# Design review: an antibody Fv against a bacterial DUF2853 family protein

The surface that this Fv covered on its target, a bacterial DUF2853 family protein, consisted of two loop segments and the helices beside them. It was largely polar and charged, with a small nonpolar patch on the helices.

Target sequence: MSKFDEKLATYEAALKKIDSKADMDLLRKVTKGLGPSIYNNDSNKVACSQKSEMERLVKNFCVKKLGVDQAAGEKAAAEVCAQYTERSKHRPVFYYLVVKNLGKESVYA

Starting design: VH: QITLKESGPTLVKPTQTLTLTCTFSGFSLDSFFEAVSWIRQPPGKALEWLASIWMLDNKYYNPSLKSRLTVTKDTSKNQVVLTMTNMDPVDTATYYCAREYDSRLDYWGQGTLVTVSS VL: DIQMTQSPSSLSTSVGDRVTITCRASQDVRDILAWYQQKPGKAPKLLIYSASSLQSGVASRFSGSGSGTDFTFTISSLQPEDVATYFCQQSFYQPETFGQGTKLEIK

All structures were computed, and every verdict on binding was a prediction from the modelled interface rather than a measurement. Numbering is sequential along each chain, and binder residues are marked VH or VL. Each candidate was built on the incumbent, the best design up to that point, and compared with it.

## The charged contacts

VH E100->D was predicted to be severely damaging. The glutamate, in CDR-H3, had formed a salt bridge with R87 in one of the target's loops. The candidate could not be placed reliably on the target, so its contacts were unknown. Aspartate keeps the charge but is one methylene shorter, which suggested that reach mattered here.

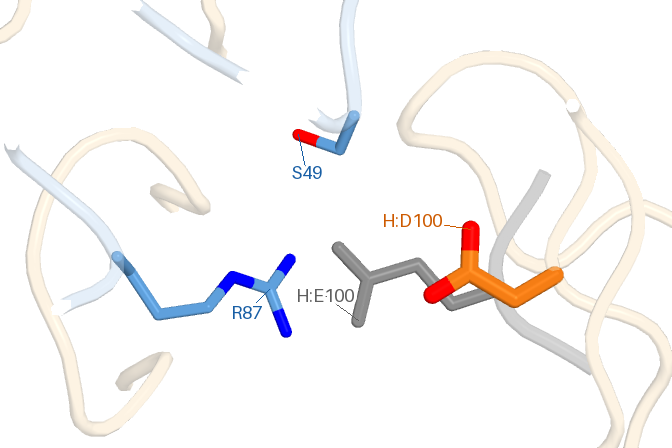
VH E100->D near target S49 and R87, with the old side chain gray, the new one orange and target residues blue. In every panel, a dashed line is a polar contact in that particular model; some don't hold up in repeat predictions, and the text doesn't count them.

VL R30->S was also predicted to be highly damaging. This CDR-L1 arginine had paired with target D42 and E53 and hydrogen-bonded to the backbone of target K45, despite lying near the positive target R91. No dependable model of the new complex emerged, but a short, neutral serine presumably could not replace those salt bridges.

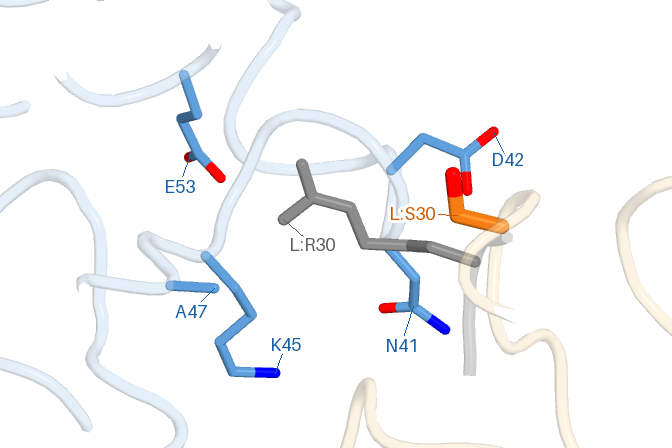
VL R30->S shown with target D42, K45 and E53.

## CDR-H2 and the light-chain loops

For VH Y60->K, the predicted damage was large. The tyrosine had rested against target T85 and E86 and hydrogen-bonded to the backbone of target C81. The lysine's position was uncertain. One possible cause was the positive charge it brought close to target R87 and K89.

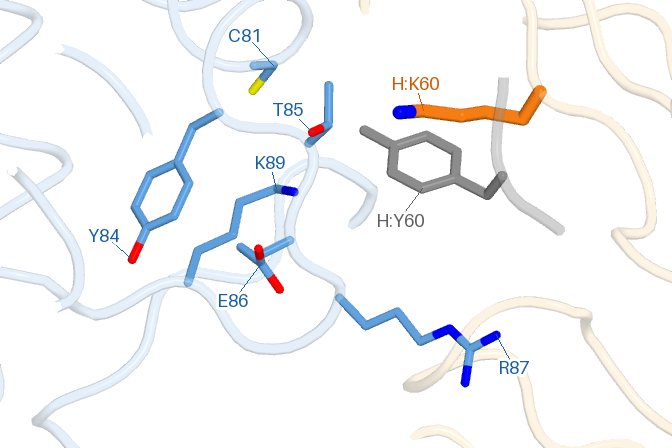
VH Y60->K among target C81, T85, E86, R87 and K89.

VL I32->N was predicted to be damaging. The isoleucine had leaned on target Q50, and the candidate gave no trustworthy binding geometry. A polar amide may have been a poor replacement for that branched, nonpolar surface.

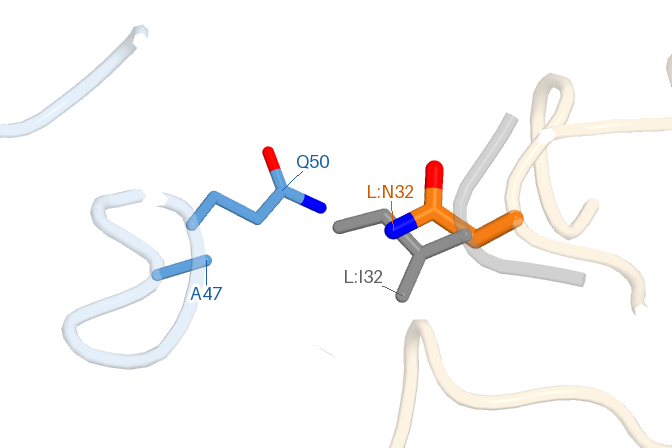
VL I32->N beside target A47 and Q50.

The double substitution VH L56->K/VL Y93->F was predicted to be damaging as well. The leucine had covered target A78 and A82 on a helix, while the tyrosine had hydrogen-bonded to target K45 and touched S88. Either a charge over the alanines or the missing hydroxyl could have been responsible. The new contacts were unresolved, and neither substitution was tried alone.

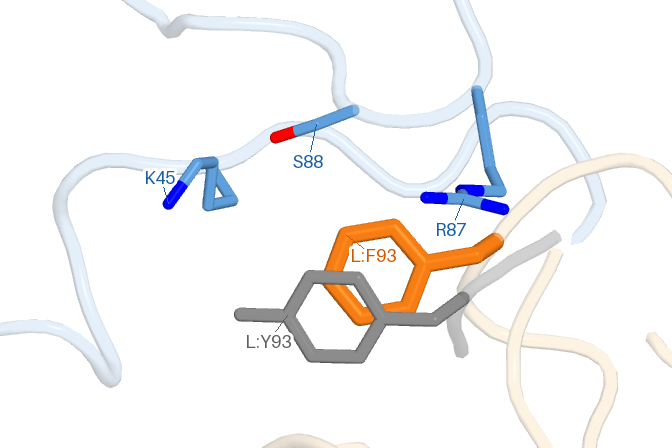
VL Y93->F with target K45, R87 and S88.

## CDR-H3 and CDR-L1 along the target's first loop segment

VH S103->D/VL R30->E was predicted to be strongly damaging. The serine had hydrogen-bonded to target S49, including its backbone, and to Q50. The arginine had faced the acidic target D42 and E53, where a glutamate would be expected to meet repulsion. Aspartate might also have fitted the serine's site poorly, but the complex was not modelled with confidence and the two effects could not be separated.

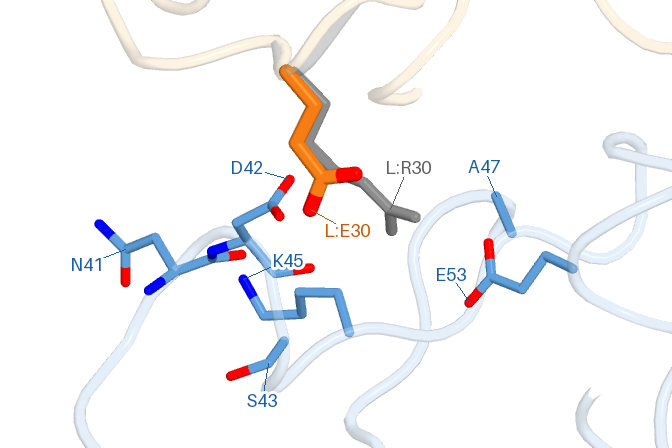
VL R30->E, laid onto the earlier design's pose, near target D42, K45 and E53.

Made alone, VH S103->N was predicted to be damaging. Its contacts could not be established. Asparagine can form hydrogen bonds too, so its greater size probably disturbed the close fit that serine had against target S49 and Q50. The starting design remained the incumbent.

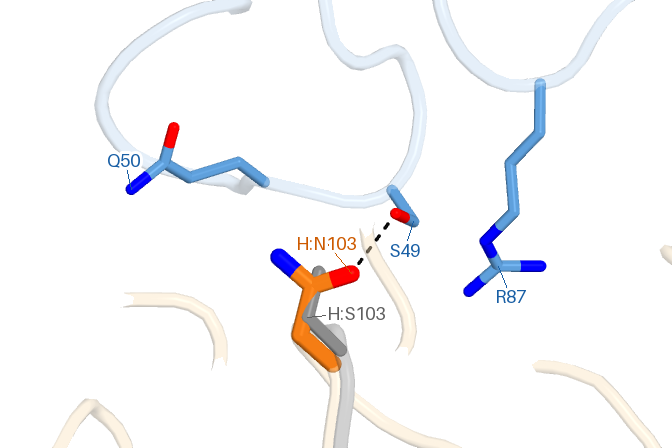
VH S103->N with target S49, Q50 and R87.

## CDR-H2, CDR-H1 and CDR-L3 across both loop segments

VH Y60->N was predicted to be advantageous, and this candidate became the incumbent. The tyrosine's packing and its bond to target C81 gave way to a hydrogen bond with the backbone of target T85. Elsewhere, VL Q94 came to rest against target R87. Taken with the lysine result, this suggested that a neutral amide suited the loop better than a bulky ring or a positive charge.

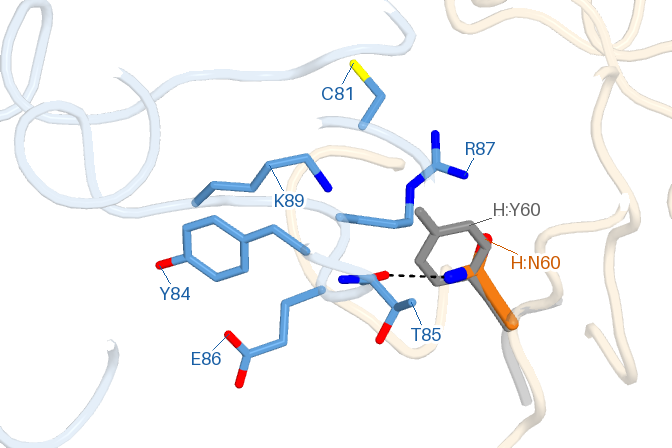
VH Y60->N among target C81, T85, E86 and R87.

VH F33->H was predicted to be tolerated, with no clear change, and was not kept. The phenylalanine had lain against target S49 and K51. Histidine touched target K51 and M54 and hydrogen-bonded to the backbone of C48. VH F32 gained contact with target C81, while VH W54 lost target S49, so gains and losses appeared to cancel.

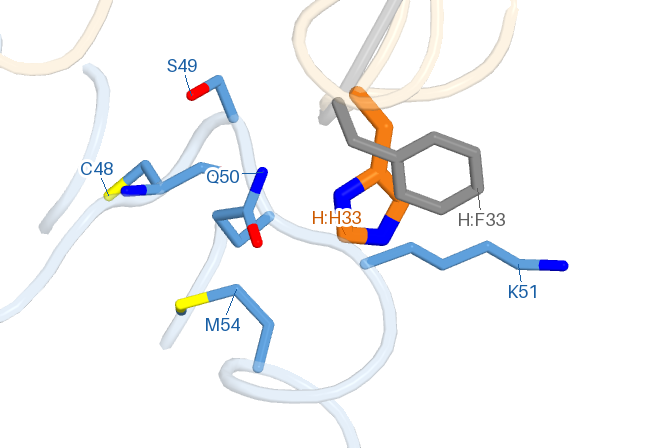
VH F33->H near target C48, S49, K51 and M54.

The prediction for VL Q94->D was advantageous, and the substitution was carried forward. Glutamine had only touched target R87. Aspartate kept that contact and added a salt bridge and a hydrogen bond to the arginine's backbone. VH S52 also gained a hydrogen bond to target R87 as the VL S91 backbone lost one, and VL R30 regained its salt bridge with target D42. Better charge pairing around target R87 was the likeliest explanation.

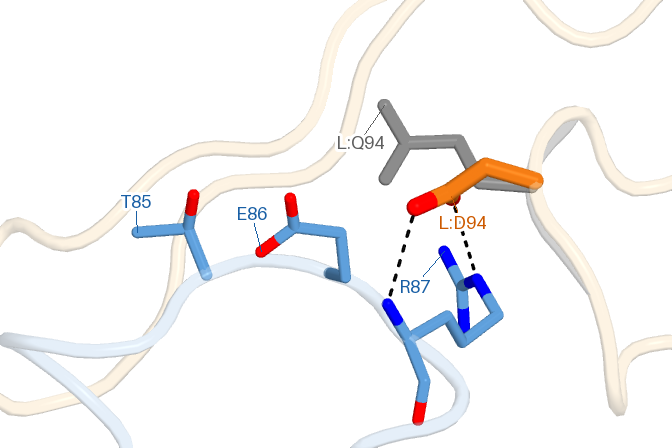
VL Q94->D beside target T85, E86 and R87.

## The light-chain periphery

VL S52->T, in CDR-L2, was predicted to be tolerated and left the ranking essentially unchanged. Neither residue made lasting contact with the target, so the extra methyl group presumably had little to act on. The incumbent stood.

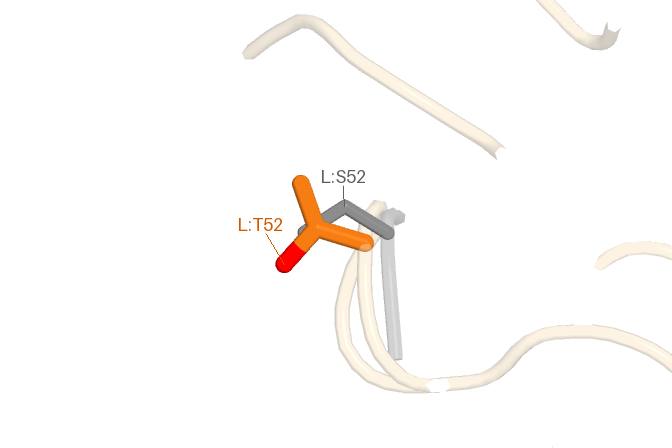
VL S52->T, with no target residue close enough to be drawn.

VL D31->N was likewise predicted to be neutral and was not adopted. Although next in sequence to VL R30, this position did not engage the target steadily as either acid or amide, and its charge seemed to matter little.

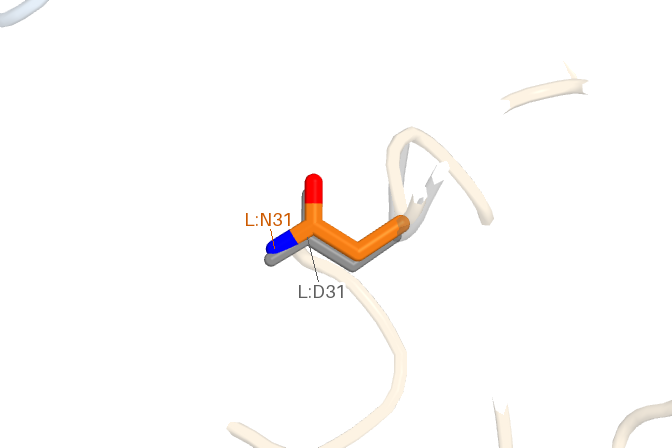
VL D31->N, with no target residue within drawing range.

## The heavy-chain face

VH F33->Q was predicted to be tolerated, without a gain that would displace the incumbent. Glutamine preserved the packing against target S49 and K51 and, like histidine, reached the backbone of target C48. VH Y101 gained a hydrogen bond to target K51. However, VL R30 lost its packing and salt bridge with target D42, and the like-charged VL D28 drew near that aspartate. An aromatic ring was apparently dispensable at VH 33.

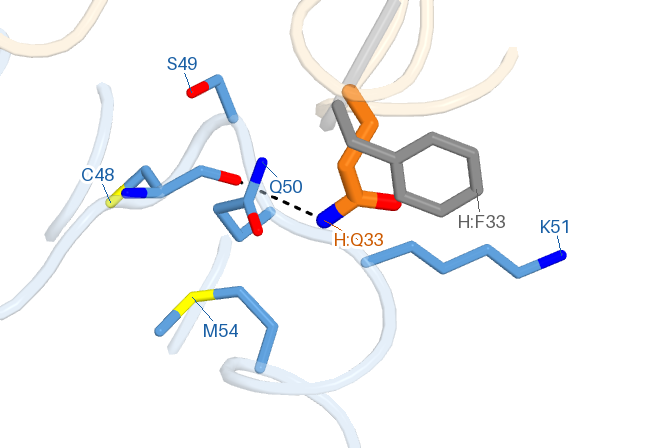
VH F33->Q near target C48, S49 and K51.

Together, VH F32->I/VH N60->Q were predicted to be advantageous, and both entered the incumbent. Isoleucine kept the phenylalanine's contact with target A78 but gave up M54, which VH F33 picked up along with target Q50. Glutamine retained the bond to the target T85 backbone and, being longer than asparagine, also touched and hydrogen-bonded to target R87. VH L56 lost a contact with target E79. The added reach offered a plausible explanation, but neither substitution could be credited separately.

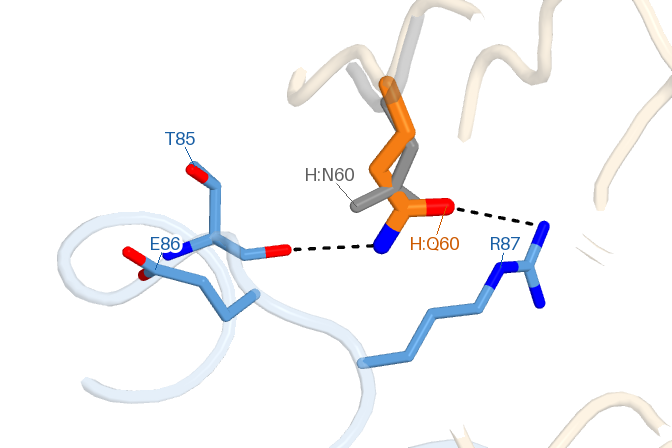
VH N60->Q with target T85, E86 and R87.

## Around target R87 and S88

VL F92->I was predicted to be damaging and was set aside. The phenylalanine had packed against target K45, A47 and S88, and its backbone had hydrogen-bonded to that of S88. Isoleucine only grazed target A47, R87 and S88. VL R30 also lost its hold on target D42, which VL D28 approached. The broad ring probably helped seat the light chain across both loops.

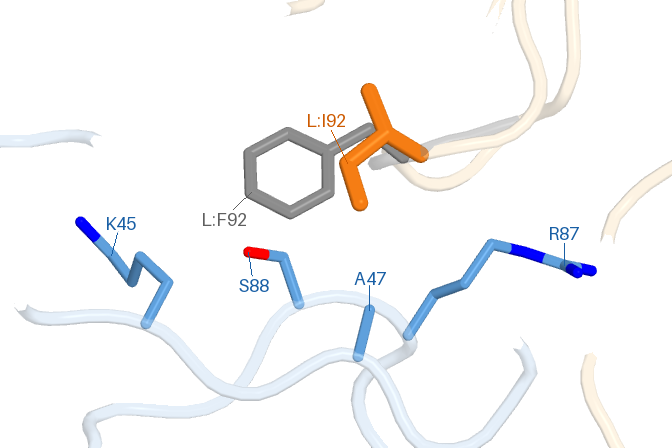
VL F92->I among target K45, A47, R87 and S88.

VH S52->T was predicted to be damaging too. Threonine kept the serine's hydrogen bond to target R87, but VH Q60 lost its contacts with that arginine and settled against target T85, while VH W54 came into contact with target R87. The added methyl group may have crowded the side chains around the arginine.

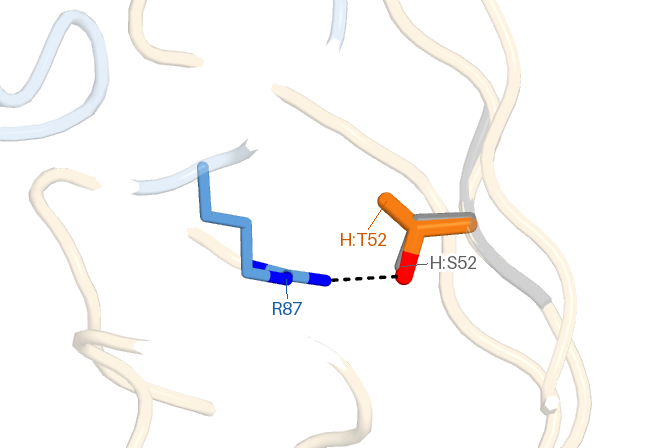
VH S52->T beside target R87.

## The interface as a whole

The best design carried VH F32->I/VH Y60->Q/VL Q94->D relative to the start. That combination was predicted to be strongly advantageous, and its interface was modelled with confidence.

Best design: VH: QITLKESGPTLVKPTQTLTLTCTFSGFSLDSIFEAVSWIRQPPGKALEWLASIWMLDNKQYNPSLKSRLTVTKDTSKNQVVLTMTNMDPVDTATYYCAREYDSRLDYWGQGTLVTVSS VL: DIQMTQSPSSLSTSVGDRVTITCRASQDVRDILAWYQQKPGKAPKLLIYSASSLQSGVASRFSGSGSGTDFTFTISSLQPEDVATYFCQQSFYDPETFGQGTKLEIK

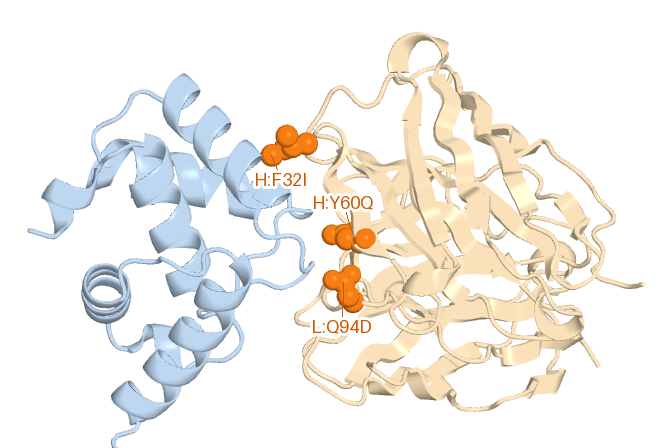
The whole final complex, with the target pale blue, the binder pale orange and side chains that differ from the start as orange spheres.

The predictions favored a binder that surrounded target R87 with acidic and neutral polar side chains. VH E100, VL D94 and VL E96 supplied salt bridges, and VH S52 and VH Q60 supplied hydrogen bonds. Along the other loop segment, they favored arginine at VL 30 facing target D42 and E53, and a small serine at VH 103 against target S49 and Q50.

Nonpolar packing completed the modelled site, with an aromatic ring at VL 92, isoleucine at VL 32, and VH I32 and VH L56 on the target's helical alanines, although those two heavy-chain positions were never varied alone. VH 33 accepted histidine or glutamine, and conservative changes at VL 31 and VL 52 made little difference.

The predictions argued against removing the arginine at VL 30, placing lysine at VH 60, or replacing the ring at VL 92 with a branched side chain. They also disfavored shortening VH E100 or enlarging VH S52 or VH S103, where similar chemistry did not make up for a change in size.